A Small Helical Binder Against a Ubiquitin-Like Domain

The most distinctive feature of this binding site is a tryptophan on a strand of the target, a broad aromatic surface with isoleucine, glycine and histidine close by. The target is a ubiquitin-like domain-containing protein from the bacterium Kyrpidia spormannii, and the binder is a minibinder of 93 residues built from helices. No experiment has checked anything described here: structures and outcomes alike are computed.

Target sequence: MWIVWVRVPSDDRFITHMGLTVEPTATGEQVIRQVAGMWGLDEKGSYRLVRLRPDGSEDISPGQTLLESGVRDGDPLDLLVP

Starting binder sequence: SEEKIKKFAKLILEAVKAVKENKPFSVKEMMEILIEILIEHGYDMKYVDEFLKEVFEEVKGKLNEEEEEMAKQVLKNLKKYFEWHVERIEKNQ

Predicted structure:
């Protein structure tokens, strides 16, 4: 069980991440679906999940697990809405 | 202060409940408290570390073993998140 920091960015620059429980074996698609459901977003929407790094961001592939994507317990993630 | 410890501990107990219920939880107030402590103590992170240890001692007696592990994980991950933000602020100054 991991606790990661999830944000769905908006025009508000001061939105902090929220804590969310995930499994290391969950895929990017599973986490996208989880976040979309919890945030009340369109379930049929096309979203991107990214891992925030000090020097940029890295996409989390829908078909890869969080562990395979290099995500660690306590990492900050953004769900990008087109 | 003792008041900040009790307030933060209450927020941690709420976060543990959210973890158990598989629901998201806010860290906004907790981050605001940590920033206040950092500023009050001359930007020395050791006081943030000491504060979080005191918060853990405050919640420890109110939780079962499973919940205590969740609280440890929340606090550990929150410290990493806070450090990440502090590092970004320092680089942008």
């Amino acid at each position: 069980m991991w606790i990661v920091w999830v944000r769905v960015p908006s025009d508000d620059r001061f939105i902090t991440h929220m804590g969310l429980t995930v499994e290391p074996t969950a895929t990017g698609e599973q986490v996208i679906r989880q976040v979309a459901g919890m945030w009340g977003l369109d379930e049929k929407g096309s979203y991107r999940l990214v891992r925030l790094r000090p020097d940029g961001s890295e996409d989390i592939s829908p078909g890869q697990t969080l562990l395979e994507s290099g995500v660690r317990d306590g990492d900050p993630l953004d769900l990008l809405v087109p | 202060s003792e008041e900040k410890i009790k307030k933060f501990a209450k927020l941690i107990l709420e976060a543990v409940k959210a973890v158990k219920e598989n629901k998201p939880f806010s860290v906004k107030e907790m981050m605001e408290i940590l920033i206040e402590i950092l500023i009050e103590h001359g930007y020395d992170m050791k006081y943030v570390d000491e504060f979080l240890k005191e918060v853990f001692e405050e919640v420890k007696g109110k939780l079962n073993e499973e919940e205590e592990e969740m609280a440890k994980q929340v606090l550990k991950n929150l410290k990493k998140y806070f450090e990440w933000h502090v590092e970004r602020i320092e680089k942008n100054q």

The tryptophan is target Trp5. In the starting design it is covered by binder Phe25, in the loop before helix 2, by Val27 at the start of that helix, and by Asn77, Leu78 and Tyr81 on helix 4. Higher on helix 4, binder Gln73 reaches target Met1, Ile3 and Asp73. Lower down, binder Trp84 rests on target Leu52 and Pro76. Each variant below is compared with the running best, which at first is the starting design.

The first variant carried a single replacement on helix 4, Q73F. It ranked far worse, and the starting design stayed the running best. The glutamine side chain had hydrogen-bonded to the backbone of target Met1 and to target Asp73, while also touching target Ile3. Phenylalanine packed against all of these and target Trp2, but it has no polar group with which to replace the hydrogen bonds, which is the likely reason for the drop.

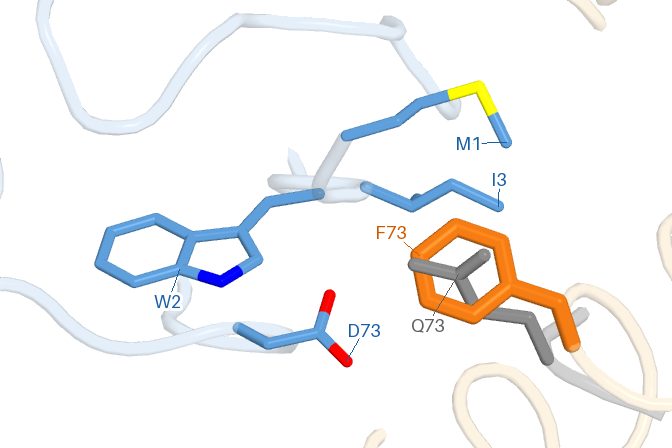
Q73F in close-up, with the old side chain in gray, the new one in orange, and target Met1, Trp2, Ile3 and Asp73 in blue. These views use one predicted model apiece and draw its polar contacts as dashes; the text follows the consensus of the predictions, so the two can differ.

The next variant combined M70L, K80H and Y81N, all on helix 4. Its predicted binding was far weaker, so none was kept. Residue 70 hardly met the target before or after. Lys80 had hydrogen-bonded to the backbone of target Asp73; His80 touched target Gly74 instead. Tyr81 had packed on target Trp5 and His17 and hydrogen-bonded to His17, whereas Asn81 kept only the contact with Trp5. A small polar side chain probably covers tryptophan poorly, but the three effects cannot be separated.

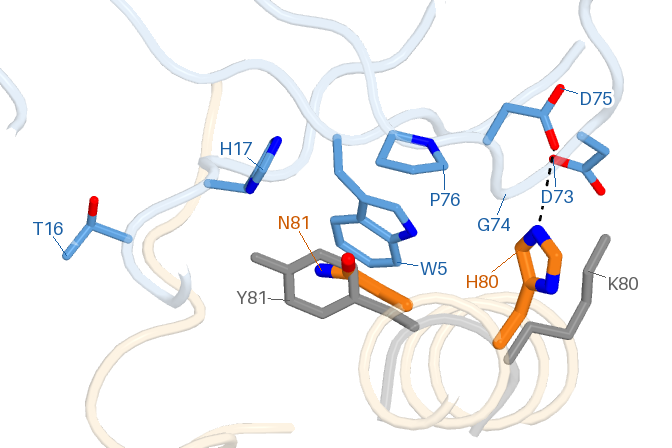
Y81N and K80H in close-up, with target Trp5, Thr16, His17, Asp73, Gly74, Asp75 and Pro76.

V19L on helix 1, K28T on helix 2 and K80E on helix 4 were tried together. The variant ranked level with the running best, and the replacements were not carried forward. Leu19 kept the contact with target Ile3 but lost the one with Met1. Residue 28 stayed at the margin, near target Thr16. Glu80 lost the lysine's hydrogen bond and put a negative charge near target Asp73, which might be expected to hurt, yet the set as a whole showed no clear cost.

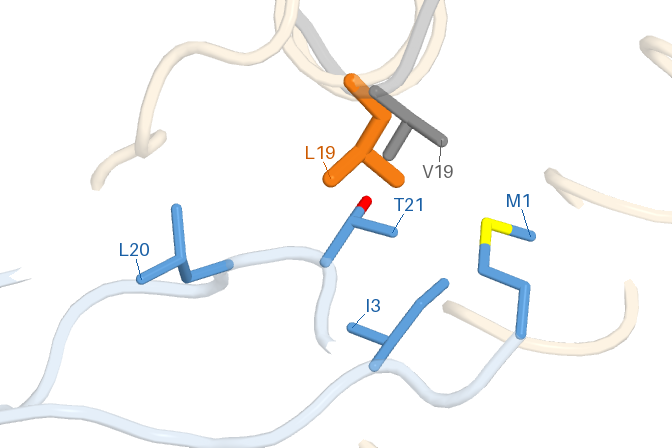
V19L in close-up, with target Met1, Ile3, Leu20 and Thr21.

K23R altered the loop between helices 1 and 2. Predicted affinity was essentially unchanged, and the starting design remained the reference. Both side chains are positively charged, and both only skirted target Gly19, so there was little for the replacement to alter.

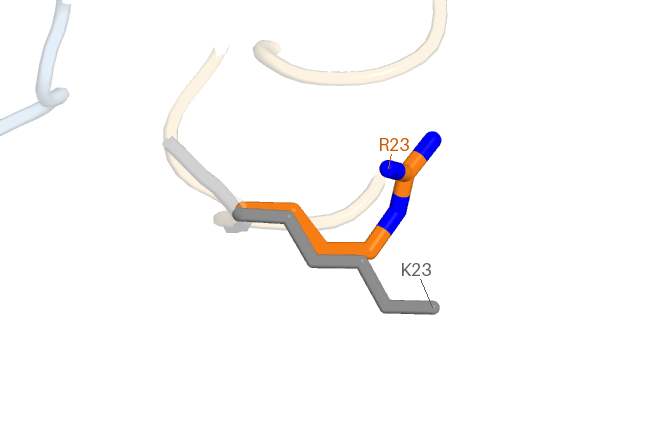
K23R in close-up, with no target residue near enough to be drawn.

L78M was made on helix 4, facing target Trp5. It performed about as well in silico as the running best, which was retained. Leucine and methionine are both hydrophobic and of similar size, and each packed on the tryptophan, a plausible reason for the even result.

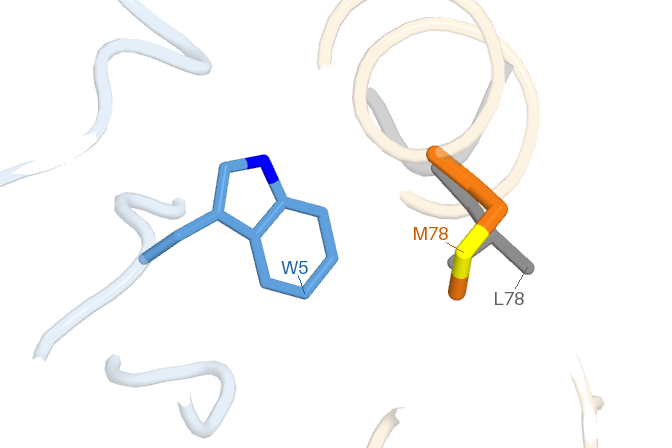
L78M in close-up, with target Trp5.

N22Y in the loop, V74F on helix 4 and W84Y near the lower end of that helix came as a set. Predicted binding was neither clearly stronger nor clearly weaker, and the set was dropped. Tyr22 gained packing on target Thr21 and a hydrogen bond to target Glu23, and Phe74 reached target Trp5. Meanwhile binder Phe25 lost its contacts with target Ile3 and Trp5, and residue 84 exchanged target Leu52 and Pro76 for Pro54. Gains and losses may have offset each other.

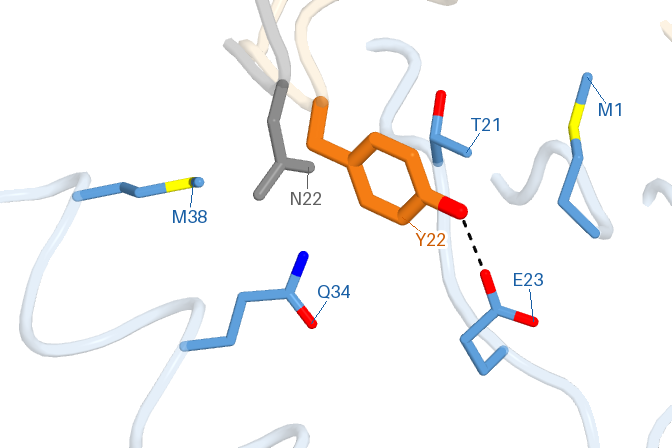
N22Y in close-up, with target Met1, Thr21, Glu23, Gln34 and Met38.

F25H in the loop, K28L on helix 2 and L78I on helix 4 were combined next. This variant was a far poorer predicted binder, and nothing was carried forward. His25 kept the backbone hydrogen bond with target Gly19 but no longer packed on target Ile3 or Trp5. Leu28 touched target Ile15, and Ile78 still met Trp5. A more polar ring at position 25 may suit this hydrophobic patch badly, though the set does not isolate it.

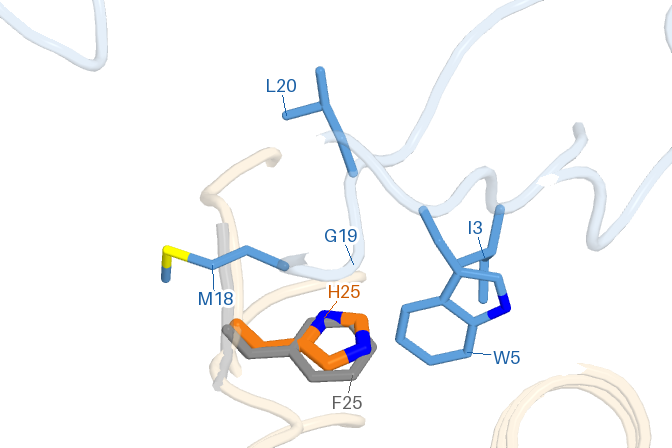
F25H in close-up, with target Ile3, Trp5, Met18, Gly19 and Leu20.

Y81I tested the tyrosine on helix 4 alone. It ranked far worse, leaving the starting design in place. Isoleucine still packed on target Trp5 and His17, but the hydrogen bonds to His17 and its backbone were gone. Isoleucine also branches right beside the backbone, and that shape may fit poorly here; the contacts alone do not settle the cause.

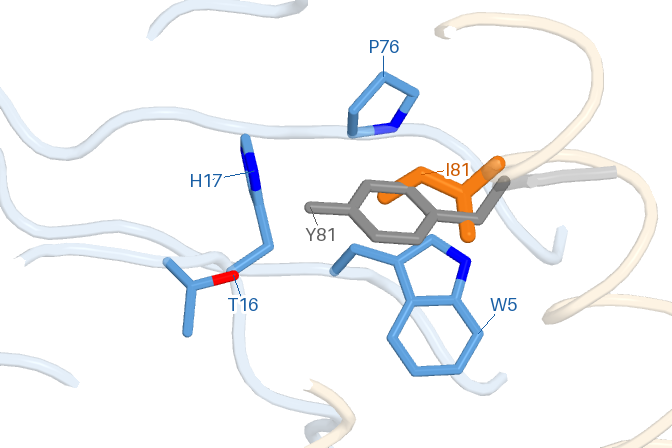
Y81I in close-up, with target Trp5, Thr16, His17 and Pro76.

W84F was a single replacement on helix 4. It ranked better and became the new running best, so Phe84 was carried forward. Tryptophan had packed on target Leu52 and Pro76; phenylalanine held both and added Arg53 and Pro54. Binder Tyr81 also came to rest on target Pro76. The smaller aromatic ring probably settles more easily among these residues while staying hydrophobic.

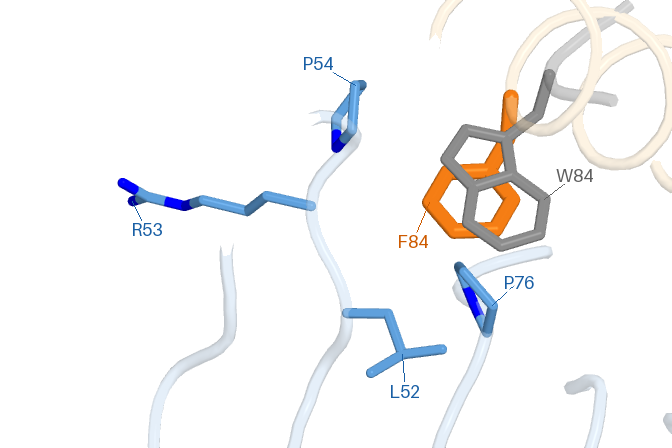
W84F in close-up, with target Leu52, Arg53, Pro54 and Pro76.

On this new background, N22Q in the loop was joined by Q73N and Y81D on helix 4. Predicted affinity fell by a large margin, and the Phe84 design stayed in front. The model could not place this variant reliably against the target, so there are no trustworthy new contacts to read. The set removed two well-connected side chains, Gln73 and Tyr81, and put a charge in the tyrosine's place, but the share of each is unknown.

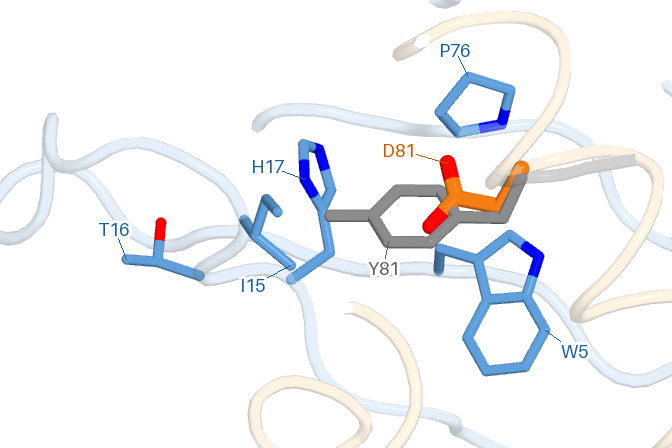
Y81D in close-up, the variant laid onto the earlier design's pose, with target Trp5, Ile15, Thr16, His17 and Pro76.

F25V in the loop was combined with V74I and L78I on helix 4. The variant came out on a par with the running best and was not adopted. Val25 kept its packing and backbone hydrogen bond at target Gly19 but gave up target Ile3 and Trp5. Ile78 still packed on Trp5, and residue 74 stayed marginal. Every new side chain was hydrophobic, which may be why the set was tolerated despite the smaller residue at position 25.

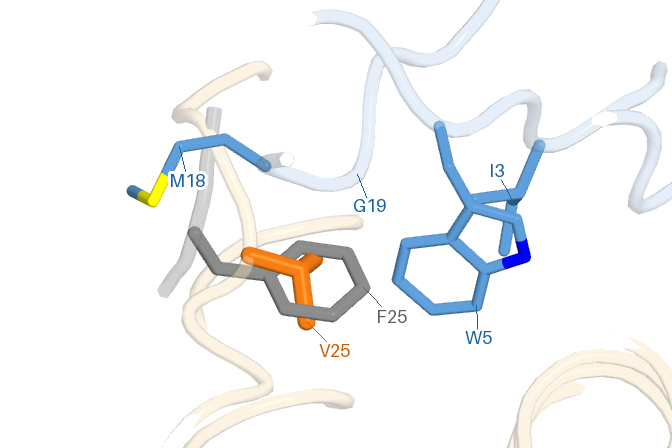
F25V in close-up, with target Ile3, Trp5, Met18 and Gly19.

Y81I was then made by itself on the Phe84 background. It underperformed the running best in silico, and Tyr81 was retained. As on the starting design, isoleucine held target Trp5 and His17 but lost the hydrogen bonds, and here the contact with target Pro76 as well. The branch beside the backbone remains a possible reason.

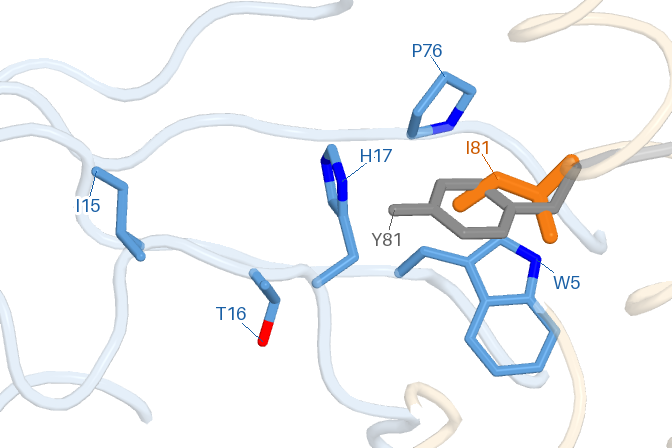
Y81I in close-up on the Phe84 background, with target Trp5, Ile15, Thr16, His17 and Pro76.

K91A changed a residue near the end of helix 4. Predicted binding held steady, and the running best was kept. Lysine had packed on target Pro54, while alanine only grazed it. That contact at the rim apparently contributed little.

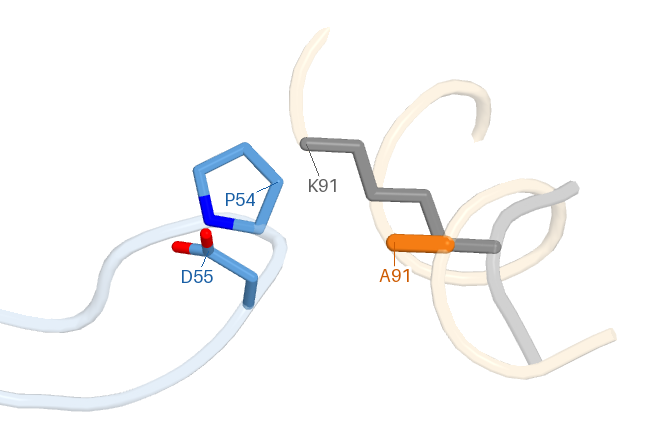
K91A in close-up, with target Pro54 and Asp55.

N22V and F25I in the loop were paired with Y81H on helix 4. The variant ranked worse, and none of the three was kept. Ile25 lost target Trp5 but kept Ile3 and Gly19. His81 still packed on Trp5 and His17 but lost Pro76 and the tyrosine's hydrogen bonds. Val22 stayed at the margin. The contacts do not show which replacement was responsible.

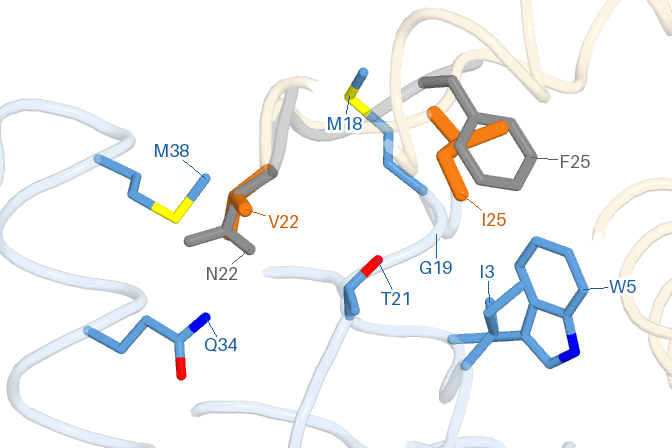
F25I and N22V in close-up, with target Ile3, Trp5, Met18, Gly19, Thr21, Gln34 and Met38.

L78E, Y81K and I89F, all on helix 4, formed the next set. It was a far poorer predicted binder, and the Phe84 design still led. Glu78 and Lys81 both remained against target Trp5, and the lysine side chain hydrogen-bonded to the backbone of target Phe14. Phe89 lost the isoleucine's packing on Phe14. Placing charged groups against a hydrophobic tryptophan is a likely cost, though the set leaves the blame shared.

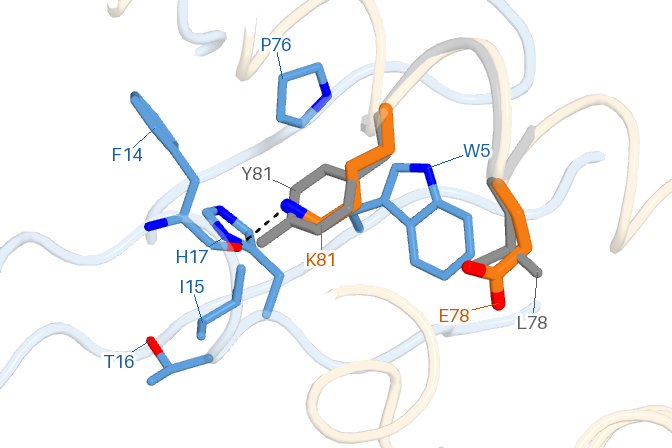
Y81K and L78E in close-up, with target Trp5, Phe14, Ile15, Thr16, His17 and Pro76.

V27A on helix 2 was combined with Y81L and K91A on helix 4. This variant outperformed the running best in silico, and all three replacements were carried forward. Ala27 still touched target Trp5 and gained a backbone hydrogen bond with target His17. Leu81 packed on Trp5 and His17 without the tyrosine's hydrogen bonds, so losing those bonds cannot by itself explain the poor isoleucine results. K91A alone had made no clear difference, which points to V27A, Y81L or the two together.

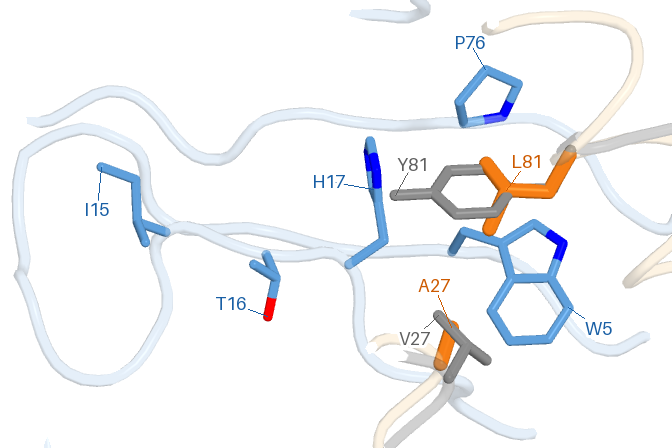
Y81L and V27A in close-up, with target Trp5, Ile15, Thr16, His17 and Pro76.

That variant is the overall best. It differs from the starting design by V27A, Y81L, W84F and K91A, and it is the stronger predicted binder of the two.

Final binder sequence: SEEKIKKFAKLILEAVKAVKENKPFSAKEMMEILIEILIEHGYDMKYVDEFLKEVFEEVKGKLNEEEEEMAKQVLKNLKKLFEFHVERIEANQ

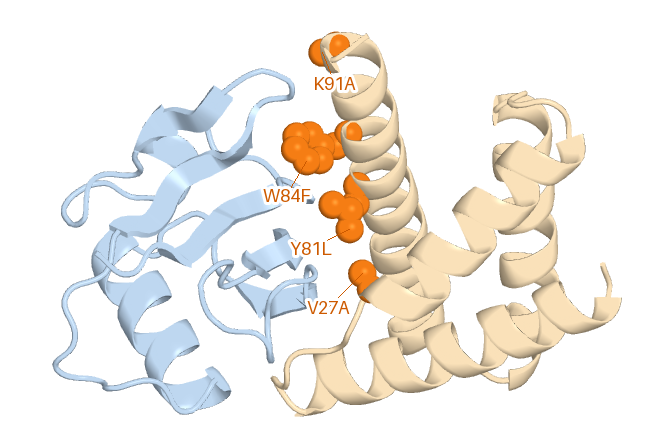
The whole final complex, with the target in pale blue, the binder in pale orange, and the side chains that differ from the start as orange spheres.

What this target wants, as far as the predictions show, is a hydrophobic cover over Trp5 with polar contacts along one edge. At binder position 81 they favor tyrosine or leucine. Isoleucine ranked lower both times it was tried alone, and sets placing asparagine, aspartate, histidine or lysine there also fell. Position 78 accepts leucine or methionine; isoleucine appeared in one level set and one poor one, and glutamate only in a poor one. At position 25, phenylalanine is the safest choice: valine was tolerated in a set, while sets with histidine or isoleucine ranked lower. Alanine at position 27 is promising but was never tested alone.

At the polar edge, position 73 favors glutamine, which can hydrogen-bond to the backbone of target Met1 and to target Asp73. Phenylalanine there was clearly unfavorable, and asparagine failed only within a set. Binder Asn77 makes similar hydrogen bonds to the target around Ile3 and Asp73, so it is sensible to keep, although it was never varied. At position 84, beside target Leu52, Arg53, Pro54 and Pro76, phenylalanine is preferred to tryptophan.

Positions 23 and 91 tolerated their single replacements and offer little to gain or lose. The main things to avoid are giving up the hydrogen bonds of Gln73 and setting small polar or charged side chains against Trp5. The advice on polar and charged groups rests on combined replacements, so it is the less certain of the two.